The target is an L,D-TPase catalytic domain-containing protein from Hyphomicrobiales.

Target sequence: MTLAAVTAAHAEIVVRVDKSAQRMHVLVDGEVRHKFVVSTGLAGGPPTGRFKPQRLERKWHSRLYNMAPMPYSIFFHGHFAIHGTNAVRKLGQRASHGCVRLHPNNAAKLFDLVKTRGMANTRIIIEPVTRAADLAPRPKVEAKAEGATSETAEVQISDVKAE

Starting minibinder sequence: NMTLEEKLKKIKMHIEDIDYATEVLGDVRREIKMKGYADPDIIDEANEMIEAIKKNADEIEKLLQ

Computed backbone of the complex, before any changes:
């Protein structure tokens, strides 16, 4: 057995979620492989902490939210997951019910990476929110637009309350 | 009618949905505490989760009859 086989570090995936910036960095063996735009919980979820994937579901639906699709779900803490969303216009701002939402293509990339490298070799780090910037009021003044208007995605009514 | 195994599976699903809704309410509480106020979006979120808890609890009650 070589020293490299003992560490298993060459297969390590680290997923860092920055709730302040609404960004995710995916590191593979210490090198940034992906930088994704995300949407996290409107009420500040998921909880800050260090987690491991608990369950992978290539297809999933939210029973609480009218069976909204949650493709490529990576569950990591209770019912919190990283998953794809059809509400792509909301990416870049807090808009979920506590899950970490990704563009479906990016969710697929992360899901397949985690599935291939193994859940045991994956760490999910949800970074704390900085006090002042993250507690600023978030006006709902764009009610006509329901958030963003120009993400170019063709979105259905479900993208307003999905997740 | 539904088998015992099917009933237990459904009860488990309803419990899972209640657990999730409860975690979201915990997030709502912490957000309000940190901000010092509750904006309408956060209240709407809380109300959705409260209704989900009630609905799922009712379904469990029915399955236990």
């Amino acid at each position: 057995m070589t020293l490299a086989a003992v560490t298993a570090a060459h297969a390590e995936i680290v997923v860092r979620v920055d709730k302040s910036a609404q960004r995710m960095h995916v590191l593979v063996d210490g090198e940034v492989r992906h930088k994704f735009v995300v949407s996290t919980g409107l009420a500040g979820g998921p909880p800050t902490g260090r987690f491991k994937p608990q369950r992978l579901e290539r297809k999933w639906h939210s029973r609480l939210y009218n069976m909204a699709p949650m493709p490529y779900s990576i569950f990591f803490h209770g019912h919190f997951a990283i998953h794809g969303t059809n509400a792509v216009r909301k990416l870049g701002q807090r808009a979920s019910h506590g899950c970490v939402r990704l563009h479906p293509n990016n969710a697929a990339k992360l899901f397949d990476l985690v599935k291939t490298r193994g859940m045991a070799n994956t760490r999910i780090i949800i970074e704390p929110v900085t006090r002042a910037a993250d507690l600023a009021p978030r006006p709902k003044v764009e009610a006509k637009a329901e958030g963003a208007t120009s993400e170019t995605a063709e979105v259905q009514i479900s993208d307003v309350k999905a997740e | 009618n539904m088998t015992l195994e099917e009933k237990l599976k459904k009860i488990k699903m309803h419990i899972e949905d209640i657990d999730y809704a409860t975690e979201v309410l915990g997030d709502v509480r912490r957000e309000i505490k940190m901000k010092g106020y509750a904006d309408p979006d956060i209240i709407d979120e809380a109300n959705e989760m409260i209704e989900a808890i009630k609905k799922n609890a009712d379904e469990i009650e029915k399955l236990l009859q």

Every structure and outcome described here is a computed prediction, and none comes from measurement.

## Mutant 1: Lys35

With valine in place of the binder's Lys35, predicted binding is about the same. The replacement trades a long, positive side chain on helix 1 for a short hydrophobic one. Neither version can be placed reliably on the target, so contacts offer no explanation. The starting design remains the parent sequence, which changes only when a mutant outranks it.

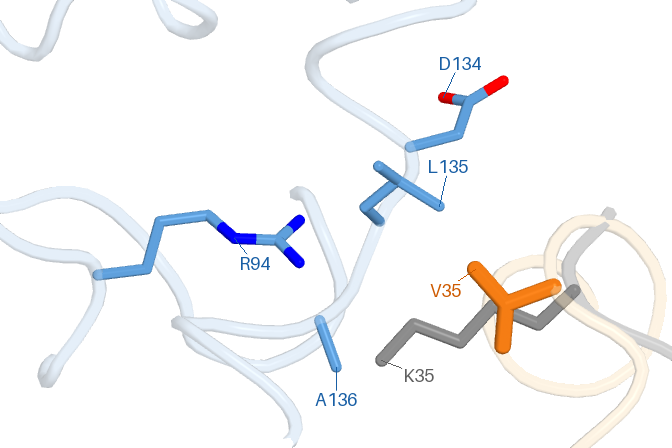
Valine (orange) in place of the binder's Lys35 (gray), with target residues Arg94, Asp134, Leu135 and Ala136 in blue. Here and below, any dashes link polar atoms that lie close in one sampled model; a bond that most other predictions lack is treated as absent in the text.

## Mutant 2: Glu23

Alanine in place of Glu23 brings no real change in predicted engagement of the target. Alanine suits a helix and removes a negative charge from helix 1, but the binder's position stays uncertain. The parent sequence keeps glutamate.

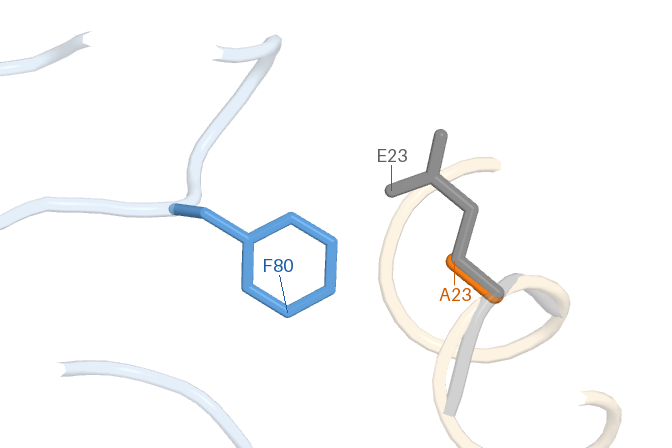
Alanine in place of Glu23, with target Phe80 and the old binder laid onto the new pose.

## Mutant 3: Val28

For glutamate in place of Val28, predicted affinity is compromised. A small hydrophobic side chain on helix 1 becomes a charged one, which is costly to shield from water. Without a dependable model of either complex, the cause remains open. Valine stays.

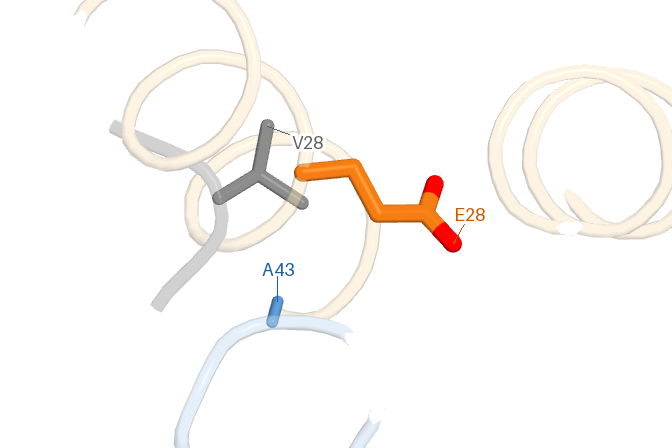
Glutamate in place of Val28, with target Ala43.

## Mutant 4: Met13

The mutant with glutamate in place of Met13, modelled against the target, shows essentially no change in affinity. Exchanging a flexible, nonpolar side chain for an acid on helix 1 leaves the docking unresolved, and methionine is retained.

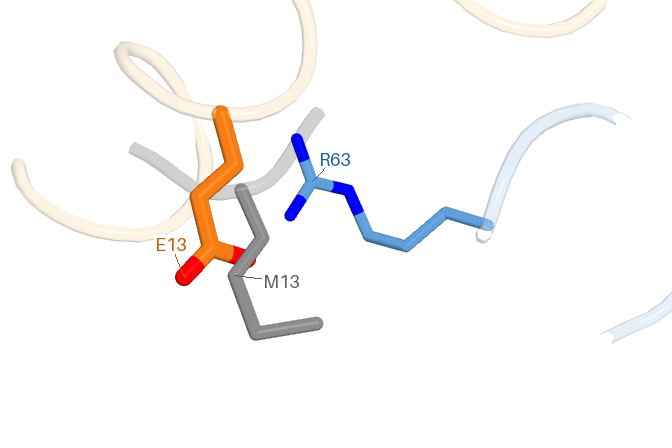
Glutamate in place of Met13, with target Arg63.

## Mutant 5: Asp17

Binding with asparagine in place of Asp17 is predicted to be weaker. Asparagine has nearly the shape of aspartate but no charge, which suggests that the charge matters at this helix 1 position. No trustworthy pose is available to identify a partner, and the replacement is dropped.

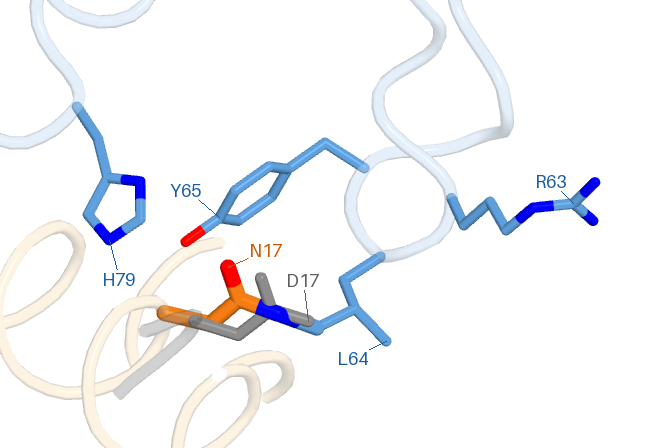
Asparagine in place of Asp17, with target Arg63, Leu64, Tyr65 and His79.

## Mutant 6: Lys35

Leucine in place of Lys35 leaves predicted engagement much as it was. Leucine reaches farther than valine and generally suits helices better, yet it too fails to give the binder a definite seat on the target. The parent sequence is unchanged.

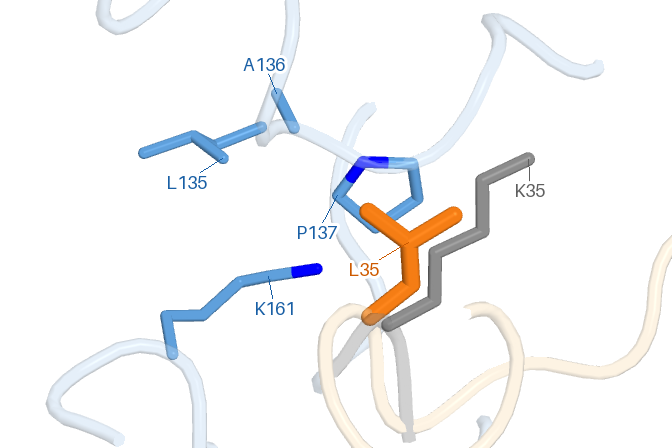
Leucine in place of Lys35, with target Leu135, Ala136, Pro137 and Lys161 and the old binder laid onto the new pose.

## Mutant 7: Glu45

For leucine in place of Glu45, predicted affinity is improved. The binder now takes a defined position, with Leu45 on helix 2 resting against the target's loop residues Leu42 and His97. An aliphatic side chain and a histidine ring probably make better neighbours for leucine than for a carboxylate that must shed water to approach them. This mutant becomes the parent sequence.

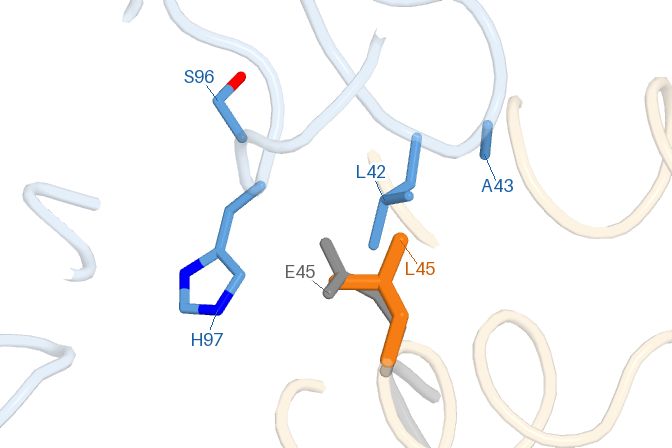
Leucine in place of Glu45, with target Leu42, Ala43, Ser96 and His97.

## Mutant 8: Asp27

The mutant with valine in place of Asp27 shows a large loss in computed affinity. Asp27, on helix 1, lies against target Ala43, and with valine the complex loses its defined arrangement altogether. A nonpolar neighbour does not always call for a nonpolar partner: valine branches close to the backbone and may fit poorly or strain the helix. Aspartate stays.

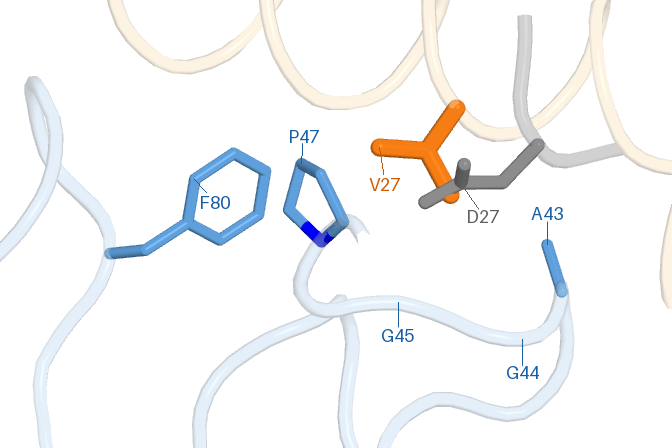
Valine in place of Asp27, with target Ala43, Gly44, Gly45, Pro47 and Phe80.

## Mutant 9: Val24

Binding with isoleucine in place of Val24 is predicted to be stronger. Valine on helix 1 only grazes target His97, whereas isoleucine, one carbon larger, packs against it. The binder also shifts, so that its Asp17 gains packing with target Arg63 and loses a hydrogen bond to target His79. Filling a small gap is a plausible cause, though the shift may contribute. Ile24 is carried forward.

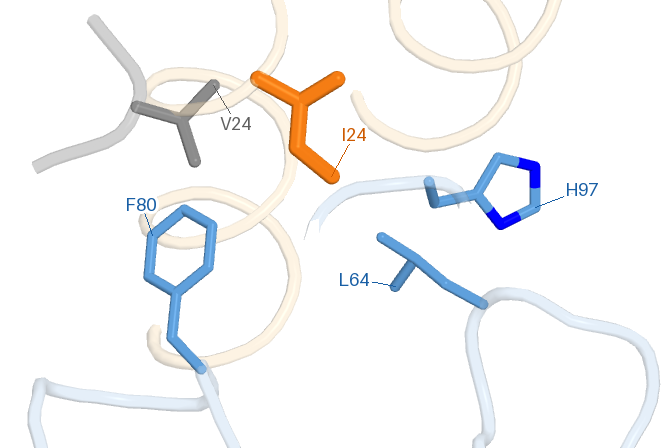
Isoleucine in place of Val24, with target Leu64, Phe80 and His97.

## Mutant 10: Ala21

The predicted outcome of aspartate in place of Ala21 is a loss of engagement. Alanine on helix 1 brushes target Leu64, while aspartate makes no lasting target contact. The binder's Glu16 and Asp17 lose their packing with target His79 and Arg63, respectively. Asp17 does regain its hydrogen bond to His79, and binder Lys35 no longer sits near the like-charged target Arg94, but this apparently does not compensate. A charge beside leucine is probably unwelcome, and alanine stays.

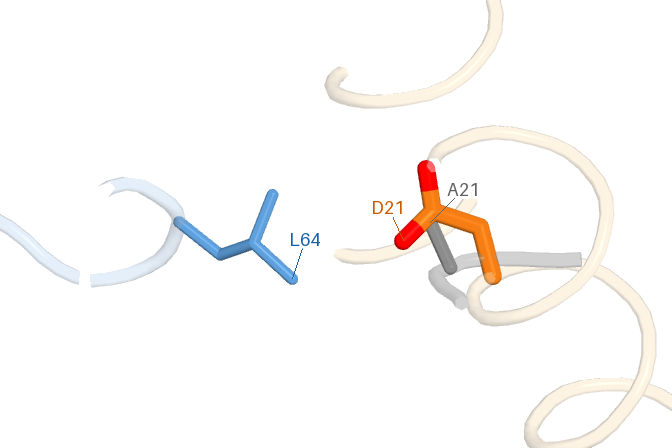
Aspartate in place of Ala21, with target Leu64.

## Mutant 11: Glu31 and Lys35

For alanine in place of Glu31 together with valine in place of Lys35, predicted affinity is greatly improved. In the parent sequence, both helix 1 residues lie near target Arg94: Glu31 forms a salt bridge with it, while Lys35 brings a repelling positive charge. Ala31 gives up the bridge but keeps the packing with target Ala43, and Val35 settles against target Leu135 and Ala136. The binder's Met34 and Asp39 also gain contacts with target Ala132 and Pro137, respectively.

A broader nonpolar interface without the repulsion seems to outweigh the lost salt bridge. Valine alone made little difference in the starting design, but that design had no settled pose, so the credit here cannot be divided. Both replacements enter the parent sequence.

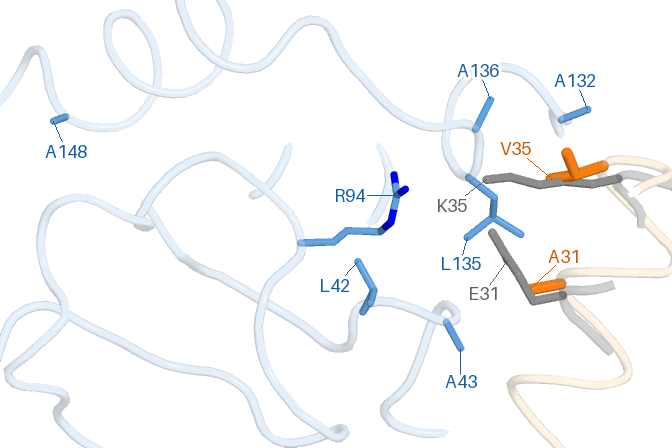
Alanine in place of Glu31 and valine in place of Lys35, with target residues including Ala43, Arg94, Ala132, Leu135 and Ala136.

## Mutant 12: Glu16

The mutant with tryptophan in place of Glu16, modelled against the target, loses affinity. Tryptophan on helix 1 keeps the packing with target His79 and adds a backbone hydrogen bond to it, but binder Glu23 loses its hydrogen bond to target His77. The bulky ring may buy a local contact at the expense of the fit nearby. Glutamate is retained.

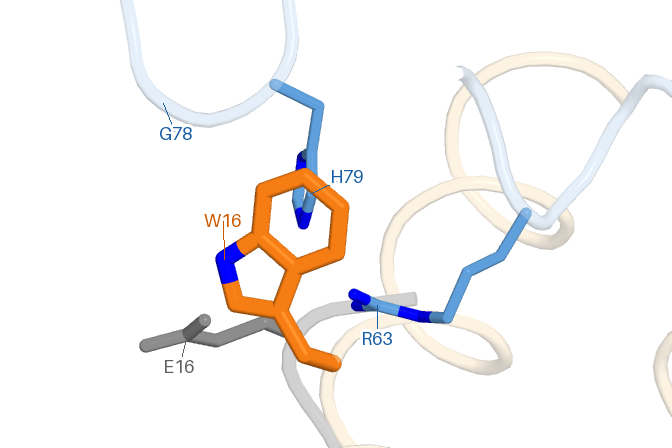
Tryptophan in place of Glu16, with target Arg63, Gly78 and His79.

## Mutant 13: Asp17

Binding with threonine in place of Asp17 is predicted to be far weaker. Aspartate forms a salt bridge with target Arg63 and leans on target Leu64, whereas neutral threonine only skims target Leu64 and His79. Together with the earlier asparagine result, this points to the negative charge as the important feature. Asp17 stays.

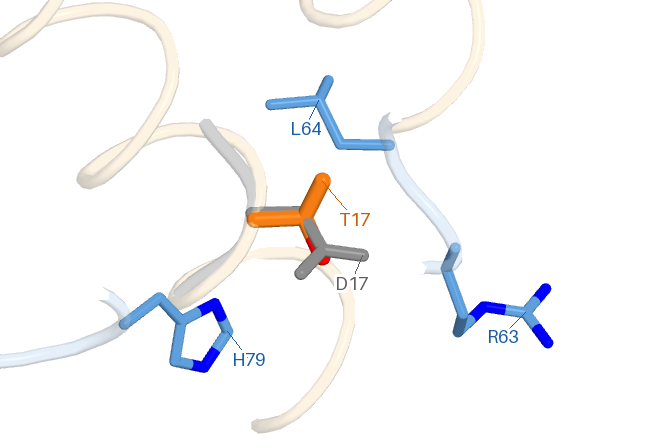
Threonine in place of Asp17, with target Arg63, Leu64 and His79.

## Mutant 14: Tyr20

The computed outcome of glycine in place of Tyr20 is a loss of engagement. The tyrosine extends from helix 1 to nestle among target Leu64, His79 and Phe80. Glycine keeps only faint contact with the first two, and binder Glu16 also loses its packing with His79. Removing the ring probably leaves a gap, and glycine's flexibility may loosen the helix. Tyrosine is kept.

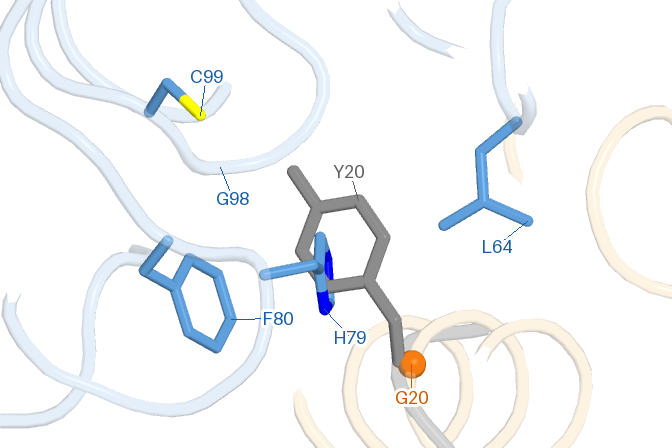
Glycine in place of Tyr20, with target Leu64, His79, Phe80, Gly98 and Cys99.

## Mutant 15: Ala52

For isoleucine in place of Ala52, predicted affinity is improved. Direct contact from this helix 2 position remains light, extending from target Leu64 to include Tyr65. Meanwhile, binder Met49 moves its packing from Leu64 to Tyr65, and binder Glu16 stops packing against target His79. The benefit may come from rearranging nonpolar neighbours, though the contacts do not settle the matter. Ile52 joins the parent sequence.

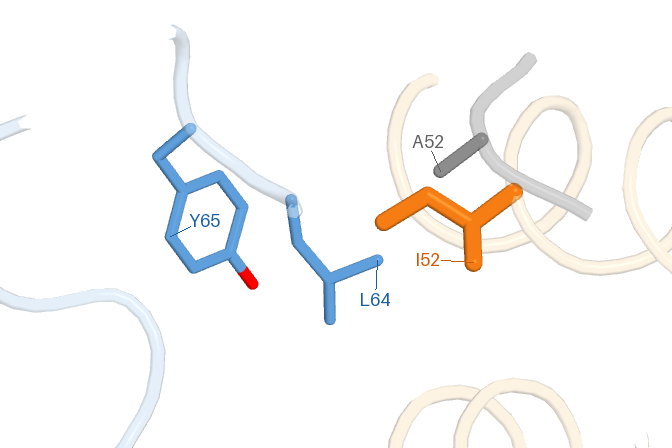
Isoleucine in place of Ala52, with target Leu64 and Tyr65.

## Mutant 16: Asp41

The mutant with asparagine in place of Asp41 shows about the same computed affinity. Either side chain on helix 2 makes only glancing contact with target Leu42. The same exchange was costly at binder position 17, but here there is no salt bridge to lose, which may explain the tolerance. The parent sequence keeps aspartate.

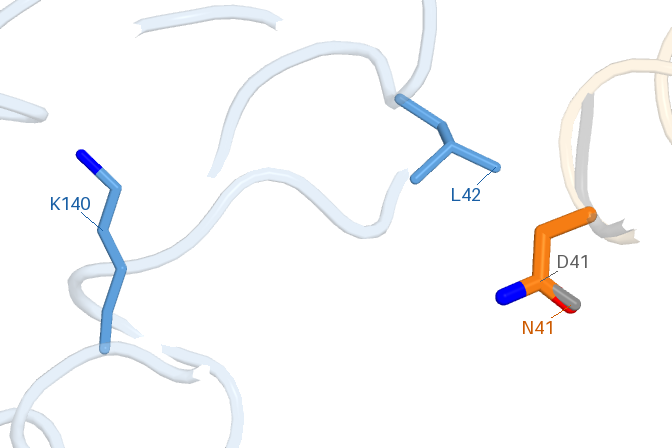
Asparagine in place of Asp41, with target Leu42 and Lys140.

## Mutant 17: Val28

Binding with phenylalanine in place of Val28 is predicted to be weaker. Both residues scarcely reach target Ala43, so the contacts do not explain the loss. Since glutamate also fared worse, this position may prefer a compact nonpolar side chain. Valine stays.

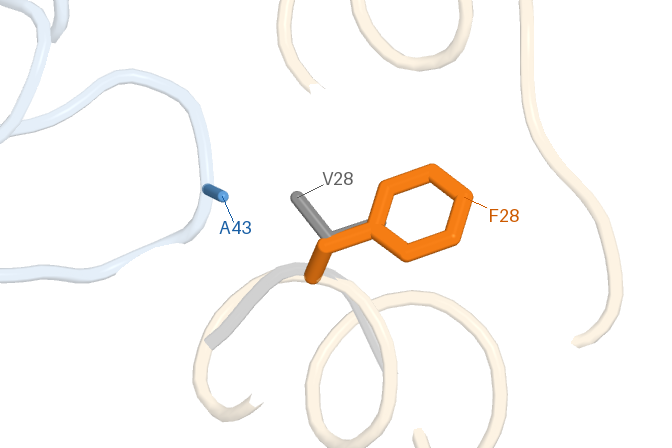
Phenylalanine in place of Val28, with target Ala43 and the old binder laid onto the new pose.

## Mutant 18: Leu45

Methionine in place of Leu45 makes little difference to predicted engagement. In the current parent sequence leucine rests on target His97, and methionine reaches target Leu42 and Ala43 as well. The cost of ordering a more flexible side chain may offset that wider contact. Leucine is retained.

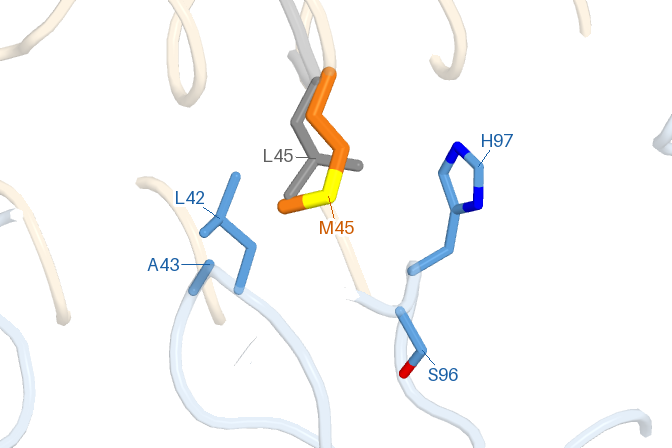
Methionine in place of Leu45, with target Leu42, Ala43, Ser96 and His97.

## Mutant 19: Tyr20 and Ile52

For glycine in place of Tyr20 together with phenylalanine in place of Ile52, predicted affinity is severely compromised. Tyr20 packs among target Leu64, Tyr65, His79 and Phe80 and hydrogen-bonds to Tyr65, while glycine merely brushes Leu64 and His79. Phe52 makes fuller contact than isoleucine, lying against target Arg63 and Leu64. Binder Ile24 gains packing with Leu64 as Asp17 loses it, and binder Glu48 and Met49 come to rest on target His97, with Met49 leaving Tyr65.

The new contacts apparently cannot make up for the missing tyrosine. Glycine alone was harmful in an earlier parent sequence, but phenylalanine's own effect is unknown. Neither replacement is kept.

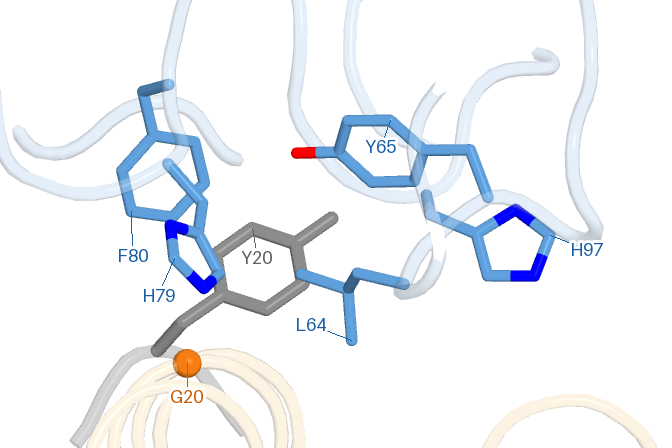
Glycine in place of Tyr20, with target Leu64, Tyr65, His79, Phe80 and His97.

## The resulting design

The best design overall is mutant 15, which differs from the start by Ile24, Ala31, Val35, Leu45 and Ile52. It has a confidently modelled interface and is predicted to bind far better than the starting design.

Final sequence: NMTLEEKLKKIKMHIEDIDYATEILGDVRRAIKMVGYADPDIIDLANEMIEIIKKNADEIEKLLQ

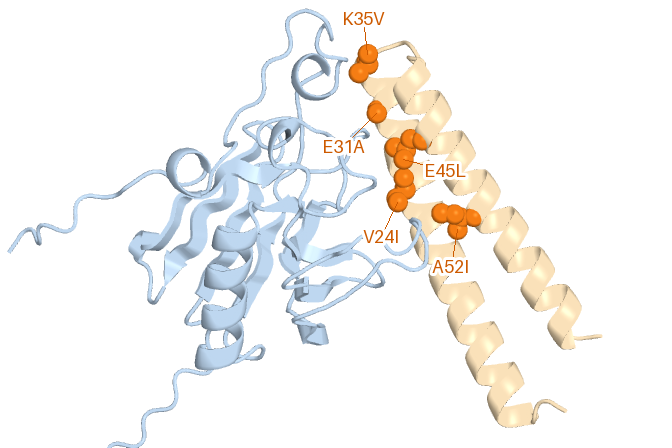
The whole final complex, with the target in pale blue, the binder in pale orange and the side chains that differ from the start as orange spheres.

## What this target wants from a binder

On binder helix 1, the predictions favor a negative charge at position 17 to pair with target Arg63, and a large aromatic residue, here tyrosine, at 20 among target Leu64, Tyr65, His79 and Phe80. Isoleucine is preferred to valine at 24, against target Phe80 and His97. Farther along, the small nonpolar pair Ala31 and Val35 is favored, with Ala31 on target Ala43, and binder Met34, Val35 and Asp39 lying along the target stretch from Thr130 to Pro137.

On helix 2, the predictions favor leucine or methionine at 45, facing target His97, and isoleucine over alanine at 52, near target Leu64 and Tyr65. Binder Ile42, Glu48 and Met49 also contact the target in the model, although their preferences are untested.

The replacements to avoid, by these predictions, are those that neutralize Asp17, strip the ring from Tyr20, put valine at 27, or place an acid at 21, 28 or 45. Added bulk is no general remedy either, as tryptophan at 16 and phenylalanine at 28 both lower predicted affinity.